Mutating a minibinder against a bacterial metal-binding protein

Target sequence: MDKLYKLIDDKGNEYLSKDKGKYGGYNGKEKIYGRLDCKSANSWIEKGYYVDKRVFFASEYDAVMAGFRPCGYCMREKYLLWKSDPIKFKESIINQNKDMEM

Starting binder, 74 residues: SVVERAKAIFEEYAEEAKGKSPYEVAEIQHRANDAVVELLFGRASDEEIDELFEFGKALFEKVAEENEKLKAAQ

Predicted starting complex, target first:
């Protein structure tokens, strides 16, 4: 039986997929997204601490639009930008997505 | 030094995590990692920051183990 992952779209809606997507997330008191290979998140996943809060994203755009902020461990520069100016951070992700569509 | 301060930050947050639920422990470590990044960015190499995160990770793993032992002893 294939494993299904819980993903979140750019409107914050949950859906199930066989495809894990590009980014991982923690949907708890804080909403945090990060790289799939994040050592900090993976350490807790291996211990079972993340299980109920673990979510995934098809893209960084989806994560940011759903209200998730960058992980301070694996996405240090983006975390700092988000912390200092969350509106500018979100705009940079939106503009990055428009460039990909062109 | 900024390295000694970073270790102190991890130790302070690890103390806060004692006796907490698994989700609380993970959330406290997220805050600790964030605080250390804010301290060290531009002041330490990526390698130095990674080594400090391994220090913090080991510290929080020990706290999580002790929390489980305390719960199991009841």
């Amino acid at each position: 039986m294939d494993k299904l992952y819980k993903l979140i779209d750019d409107k914050g809606n949950e859906y199930l997929s066989k495809d894990k997507g590009k980014y991982g997330g923690y949907n708890g008191k804080e909403k945090i997204y990060g790289r799939l290979d994040c050592k900090s998140a993976n350490s807790w996943i291996e211990k079972g601490y993340y299980v109920d809060k673990r979510v995934f994203f098809a893209s960084e755009y989806d994560a940011v639009m759903a209200g998730f902020r960058p992980c301070g461990y694996c996405m240090r520069e983006k975390y700092l930008l988000w912390k200092s100016d969350p509106i500018k951070f979100k705009e940079s992700i939106i503009n990055q997505n428009k460039d990909m569509e062109m | 030094s900024v390295v000694e301060r970073a270790k102190a930050i991890f130790e302070e947050y690890a103390e806060e995590a004692k006796g907490k639920s698994p989700y609380e422990v993970a959330e406290i470590q997220h805050r600790a990692n964030d605080a250390v990044v804010e301290l060290l960015f531009g002041r330490a190499s990526d390698e130095e920051i990674d080594e400090l995160f391994e220090f913090g990770k080991a510290l929080f793993e020990k706290v999580a183990e002790e929390n489980e032992k305390l719960k199991a002893a009841q």

The target, possibly one domain of a larger protein, came from the Terrabacteria group. Its binding site included an aromatic patch of Tyr26, Trp44, Tyr49 and Tyr50, and a second region around Tyr73, Arg76, Tyr79 and Leu80. The binder's second and third helices lay across both. All structures and binding outcomes here were computed, not measured. Each design added binder mutations to the best design so far, called the baseline, and was compared with it.

The first design carried Lys57Ile, replacing a third-helix lysine that only grazed target Lys39 and Ser43. Predicted affinity stayed about the same, so the baseline stood. The isoleucine made just glancing contact with target Ser40, Ser43 and Tyr73, and binder Glu61 lost its hydrogen bond to Ser43 at no evident cost.

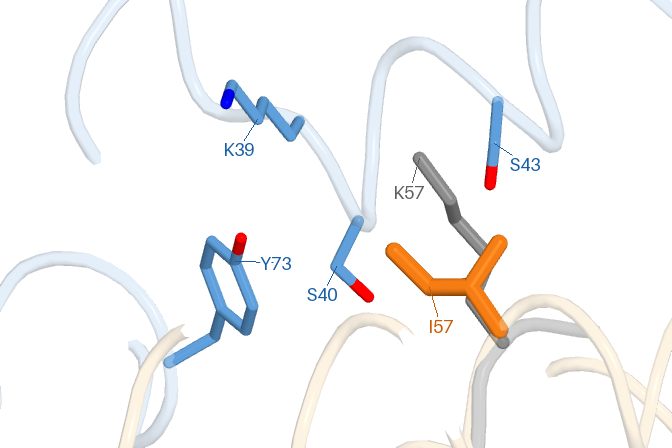
Lys57Ile beside target Lys39, Ser40, Ser43 and Tyr73, with the old side chain gray, the new one orange and target residues blue. The close-ups each come from a single predicted structure, whose polar contacts are dashed; the text counts only contacts that most of the models share.

Next came Tyr23Asp + Arg31Met + Phe60Asn. Binder Tyr23 had rested against target Tyr49, Asp52 and Lys53, hydrogen bonding to Asp52; Phe60 had met target Trp44, and Arg31 had no consistent partner. Computed affinity turned out lower, and the set was dropped. The binder could not be placed reliably. Removing aromatic packing, or putting an acid near Asp52, may have been responsible.

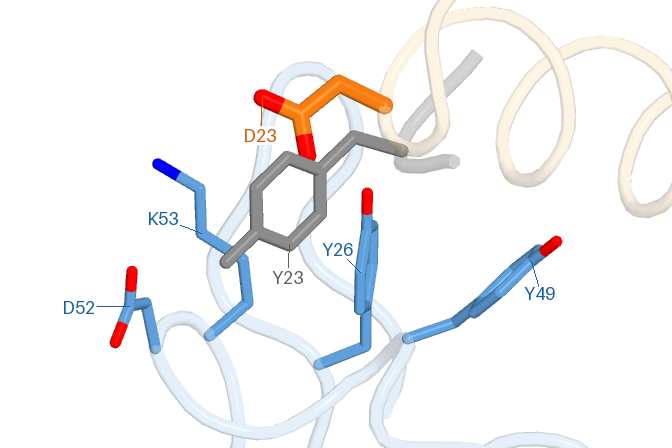
Tyr23Asp, overlaid on the earlier pose, with target Tyr26, Tyr49, Asp52 and Lys53.

Ala26Ile changed a second-helix alanine lying against target Trp44 and Tyr50. With this mutation, predicted binding improved greatly, and it became the baseline. The isoleucine kept those partners and reached target Tyr26 and Tyr49, while binder Tyr23 gained hydrogen bonds to the target backbone. The branched hydrocarbon probably filled space among the rings that a methyl group had left empty.

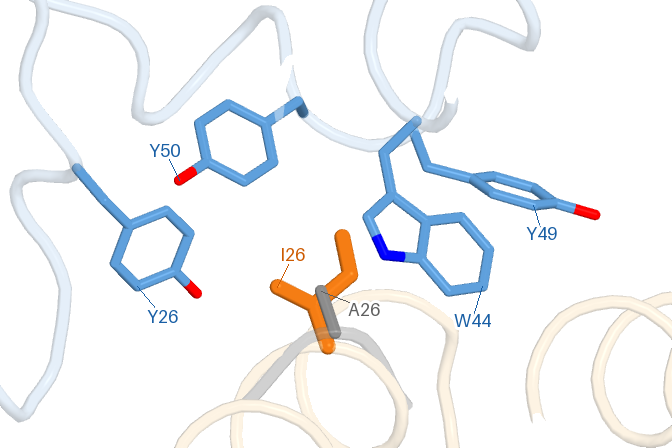
Ala26Ile among target Tyr26, Trp44, Tyr49 and Tyr50.

Glu68Lys reversed a third-helix charge that brushed target Tyr49. It appeared to leave modeled binding unaffected and was not kept. The lysine likewise only skimmed the ring, suggesting that charge mattered little here.

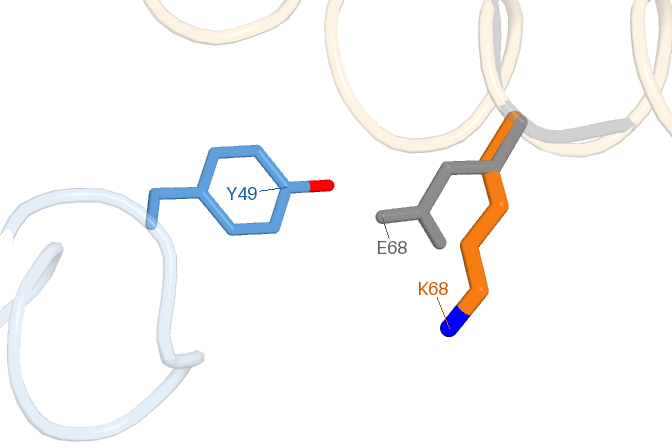
Glu68Lys near target Tyr49.

Glu68Val replaced the same glutamate with a small nonpolar residue. Predicted affinity stayed level, and the baseline remained. Valine hardly reached target Tyr49 either, so the position was probably too peripheral to contribute much.

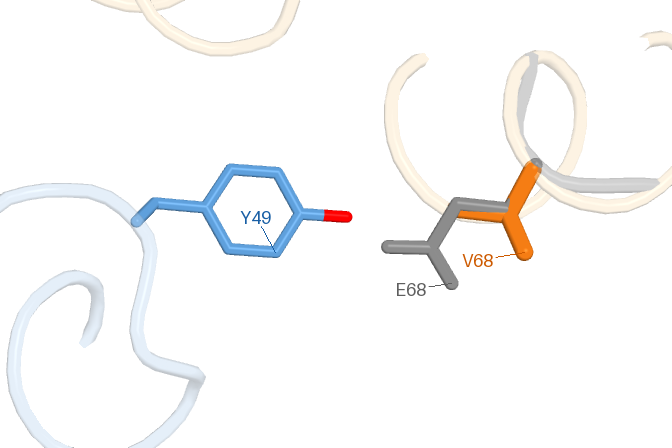
Glu68Val near target Tyr49.

Glu38Leu + Asp46Asn removed two acids. Binder Glu38 had packed and hydrogen bonded with target Tyr79 and formed a salt bridge with Lys83, while binder Asp46 had paired with target Arg76. Computed affinity was essentially unchanged, and neither mutation was retained. Leucine settled against target Leu80 and Lys83, and asparagine hydrogen bonded to Arg76, perhaps compensating for the lost salt bridges.

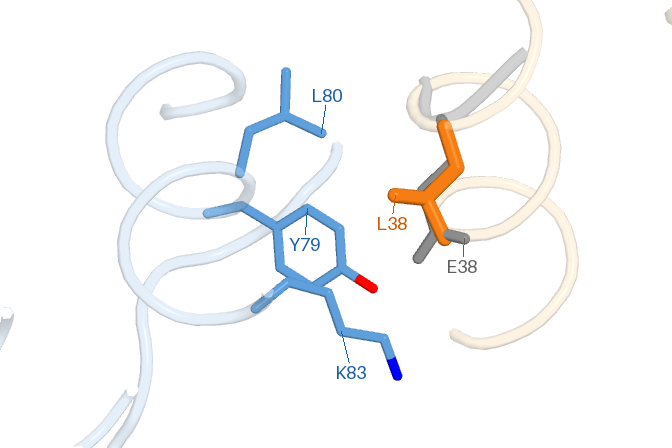
Glu38Leu with target Tyr79, Leu80 and Lys83.

In Glu27Asp + Asp46Gln, the original glutamate had lain against target Tyr26 and hydrogen bonded to it and to the Lys29 backbone; the aspartate was again the partner of target Arg76. Predicted binding improved, and both mutations entered the baseline. Binder Asp27 kept only the hydrogen bond to Tyr26, and Gln46 hydrogen bonded to Arg76. Binder Tyr23 switched a backbone hydrogen bond from target Tyr49 to Tyr50, and binder Glu54 gained one to target Tyr73. A small repositioning may have helped, but neither mutation could be credited alone.

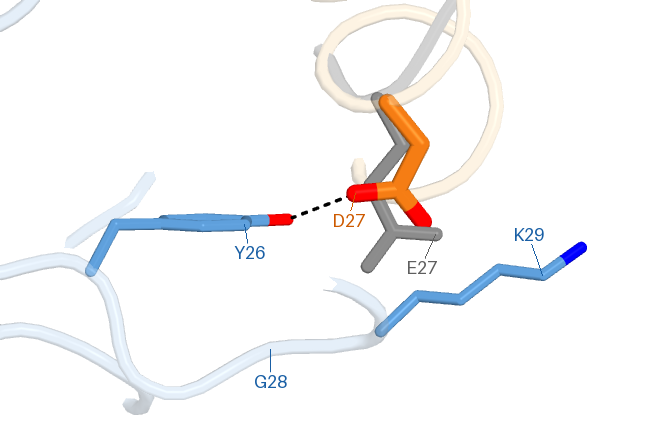
Glu27Asp with target Tyr26, Gly28 and Lys29.

Ala64Met lengthened a third-helix residue that now touched only target Trp44. It appeared to enhance modeled binding and was carried forward. The methionine spanned target Trp44 and Tyr49, although binder Val25 lost contact with Trp44. Its flexible, nonpolar side chain likely suited the faces of both rings.

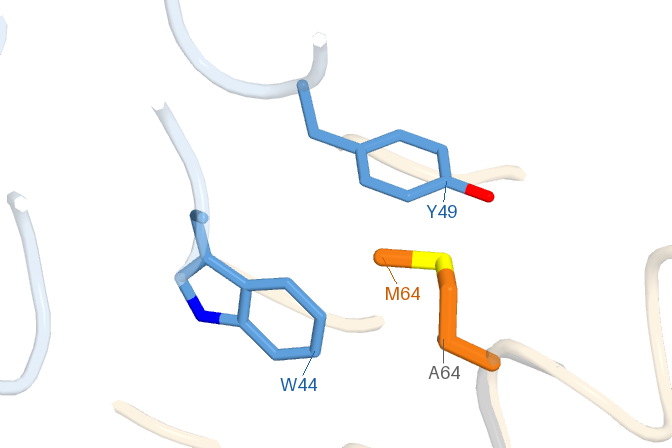
Ala64Met with target Trp44 and Tyr49.

Ile26Glu + Asp34Glu + Val37Leu altered the second helix. Binder Ile26 had sat in the aromatic patch, Asp34 had paired with target Arg69 near Glu30 and Tyr79, and Val37 had met target Arg76 and Tyr79. Predicted affinity fell sharply, and the design was discarded. No dependable arrangement of the complex emerged. Burying a carboxylate among aromatic rings was a plausible cause, though it was not tested separately.

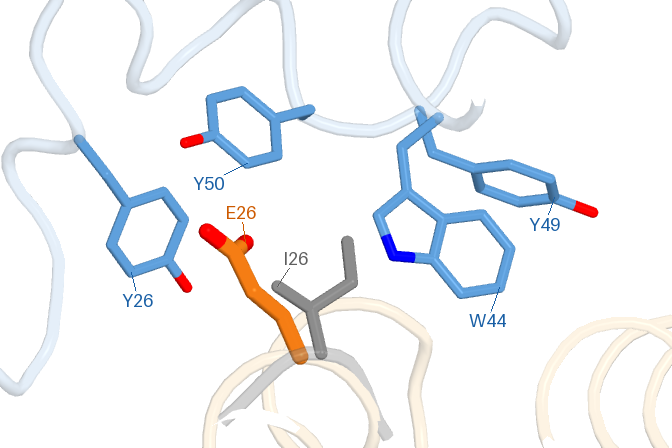
Ile26Glu, overlaid on the earlier pose, with target Tyr26, Trp44, Tyr49 and Tyr50.

Asp27Trp + Asn33Ile + Val37His followed along the same helix. The aspartate had hydrogen bonded to target Tyr26, the asparagine had grazed Ser40 and Tyr73, and the valine had rested on Arg76 and Tyr79. Computed affinity turned out much lower, leaving the baseline in place. The tryptophan met target Lys29, the isoleucine met Gly72, and the histidine bonded to the Gly72 backbone while touching Arg76, Tyr79 and Leu80. Binder Tyr23 lost its hold on target Tyr26 and Tyr50, suggesting that the added bulk displaced the helix.

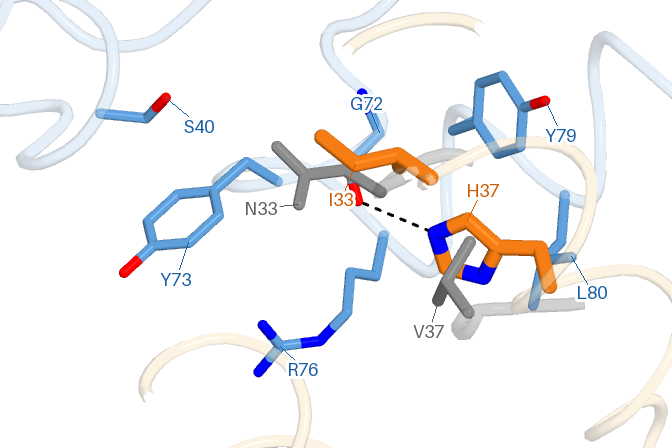
Val37His and Asn33Ile with target Ser40, Gly72, Tyr73, Arg76, Tyr79 and Leu80.

Pro22Ile + Gln29Leu replaced a proline lying against target Tyr49 and a glutamine that both touched and hydrogen bonded to target Trp44. Predicted binding weakened greatly, and the pair was dropped. The replacements kept those packing partners, but leucine could not hydrogen bond, and binder Tyr23 left target Tyr50. The missing bond, or the loss of proline's backbone constraint, may have loosened the fit.

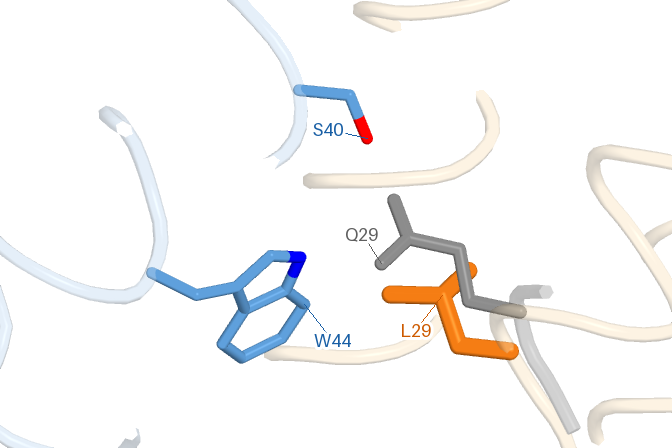
Gln29Leu with target Ser40 and Trp44.

Glu61Leu + Lys69Arg changed the third helix. The glutamate had hydrogen bonded to target Ser43 and rested against Trp44 and Lys47, whereas the lysine had no regular contact. The pair appeared to impair modeled binding and was set aside. Leucine kept the packing without the hydrogen bond, and the arginine found no partner, making position 61 the likelier cause.

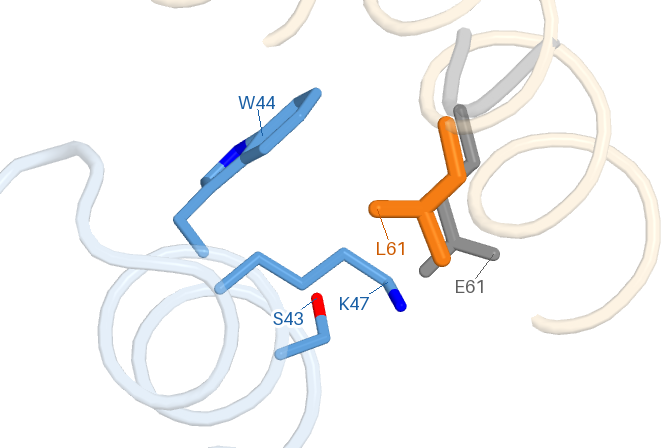
Glu61Leu with target Ser43, Trp44 and Lys47.

Tyr23His shrank a ring that now met target Tyr26, Tyr50 and Lys53, at a position hydrogen bonded to the backbone of Tyr50 and Asp52. Predicted affinity went down, so tyrosine stayed. Histidine touched Lys53 and hydrogen bonded to Tyr26, while binder Asp27 lost its own bond to Tyr26. The replacement apparently could not reproduce tyrosine's combination of packing and backbone bonds.

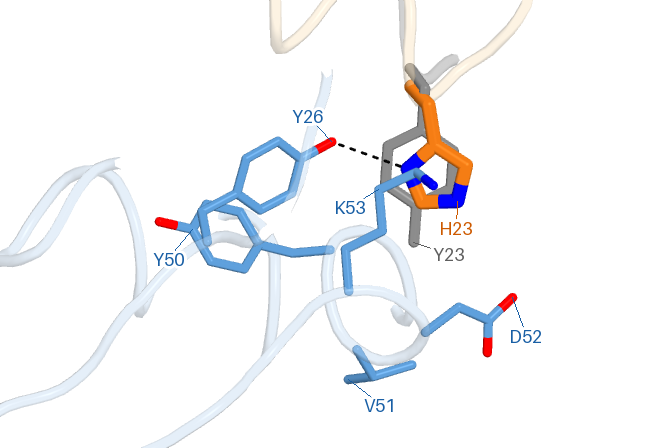
Tyr23His with target Tyr26, Tyr50, Val51, Asp52 and Lys53.

Pro22Val + Lys57Ile exchanged the proline on target Tyr49 and the lysine that skimmed target Ser40, Ser43 and Tyr73. Computed affinity turned out lower, and the baseline held. Valine still met Tyr49, and isoleucine packed against target Lys39, Ser40 and Tyr73, but binder Tyr23, Gln46 and Glu61 lost hydrogen bonds. Because Lys57Ile had been neutral earlier, the proline change was the stronger suspect.

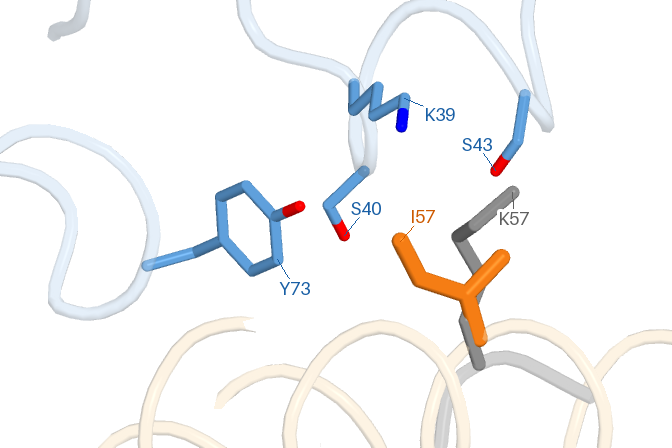
Lys57Ile with target Lys39, Ser40, Ser43 and Tyr73.

Glu61Leu alone removed the glutamate bonded to target Ser43. Predicted binding weakened, and the mutation was not adopted. Leucine again lay against target Trp44 and Lys47, and binder Phe60 gained contact with Trp44. With these neighbors, the packing apparently did not make up for losing the polar group.

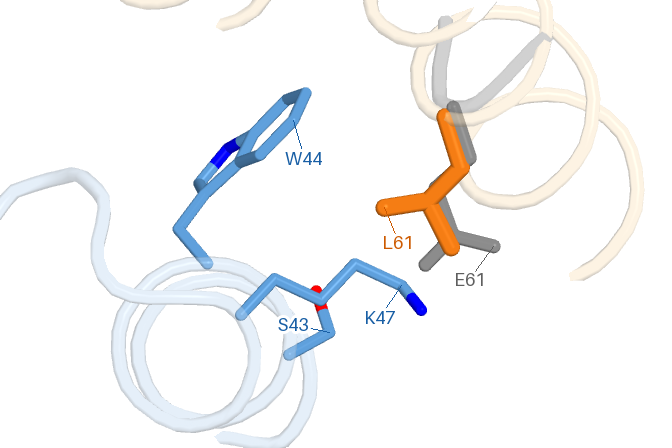
Glu61Leu with target Ser43, Trp44 and Lys47.

Glu54Gln + Glu61Leu removed that glutamate along with one hydrogen bonded to target Tyr73. The pair appeared to impair modeled binding severely and was discarded. Leucine packed as before, while glutamine had no lasting target contact. The drop exceeded that for Glu61Leu alone, suggesting that binder Glu54 contributed, perhaps through its charge.

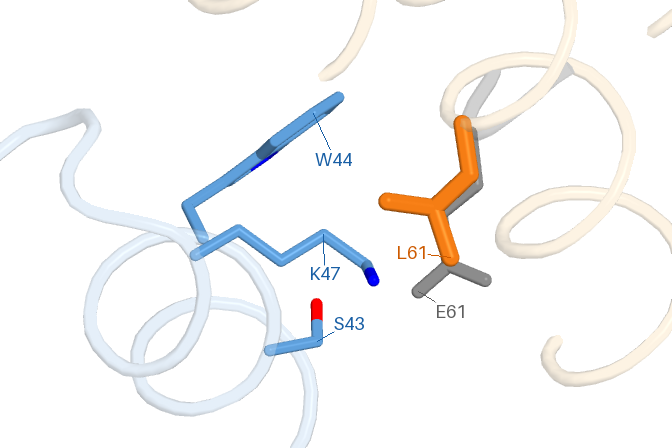
Glu61Leu with target Ser43, Trp44 and Lys47.

Glu61Ile offered a differently branched replacement for the partner of target Ser43. Predicted affinity went down, and the baseline stood. Like leucine, isoleucine touched target Trp44 and Lys47 but not Ser43, so changing the branching evidently did not help.

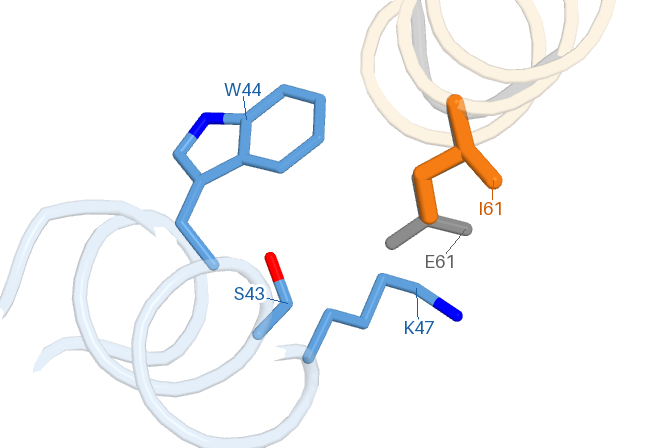
Glu61Ile with target Ser43, Trp44 and Lys47.

Phe53Leu + Lys57Ile + Glu61Leu changed successive turns of the third helix. The phenylalanine had rested on target Tyr73 and Arg76, the lysine had brushed Ser40, Ser43 and Tyr73, and the glutamate had bonded to Ser43. Computed affinity turned out higher, and all three joined the baseline. Binder Leu53 retained only Tyr73, Ile57 packed against target Lys39, Ser40 and Tyr73, and Leu61 now covered Ser43 as well as Trp44 and Lys47. Binder Gln29 also gained a hydrogen bond to Ser40. The smaller residue at 53 may have let the helix settle into a continuous nonpolar contact, although Phe53Leu was never tested alone.

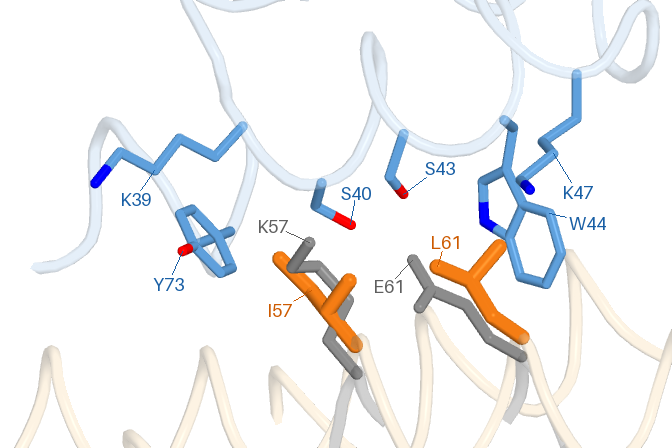
Glu61Leu and Lys57Ile with target Lys39, Ser40, Ser43, Trp44, Lys47 and Tyr73.

Tyr23Trp enlarged the residue that met target Tyr26, Tyr50 and Lys53 and hydrogen bonded to the backbone of Tyr50, Asp52 and Lys53. Predicted binding weakened, and tyrosine was retained. Tryptophan preserved the packing but none of those bonds, suggesting that tyrosine's hydroxyl and shape mattered more than ring size.

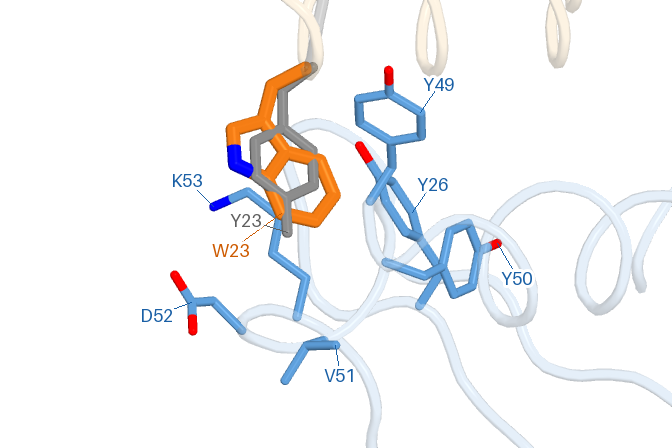
Tyr23Trp with target Tyr26, Tyr49, Tyr50, Val51, Asp52 and Lys53.

The best design overall carried Ala26Ile + Glu27Asp + Asp46Gln + Phe53Leu + Lys57Ile + Glu61Leu + Ala64Met. It had a confidently modeled interface and was predicted to bind far better than the start.

Final sequence: SVVERAKAIFEEYAEEAKGKSPYEVIDIQHRANDAVVELLFGRASQEEIDELLEFGIALFLKVMEENEKLKAAQ

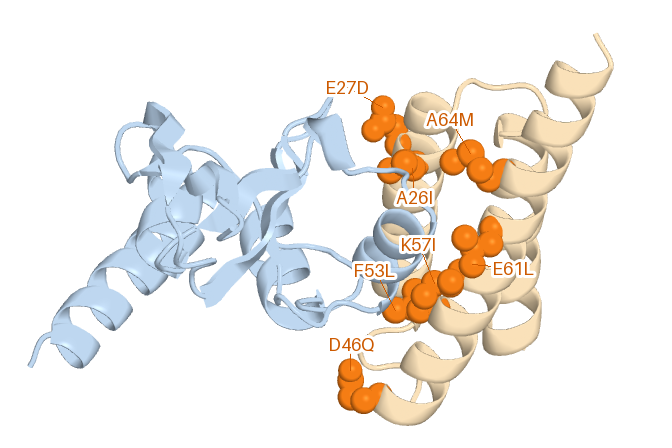
The final complex, with the target pale blue, the binder pale orange and side chains differing from the start as orange spheres.

The predictions favored covering the target's aromatic patch with nonpolar side chains, especially isoleucine at binder position 26 and methionine at 64, alongside binder Tyr23 bonded to the target backbone. They also supported keeping binder Pro22, Gln29 and Glu54, although the evidence came from combined mutations. Binder Asp27 and Gln46 were favored as a pair, hydrogen bonding to target Tyr26 and Arg76. Binder Leu53, Ile57 and Leu61 were favored as a set; otherwise, position 61 did better with glutamate. Position 68 tolerated both replacements tried. The changes to avoid, by these predictions, were replacing binder Tyr23, making 61 nonpolar on its own, and combinations that put charge at 26 or added bulk at 27, 33 and 37.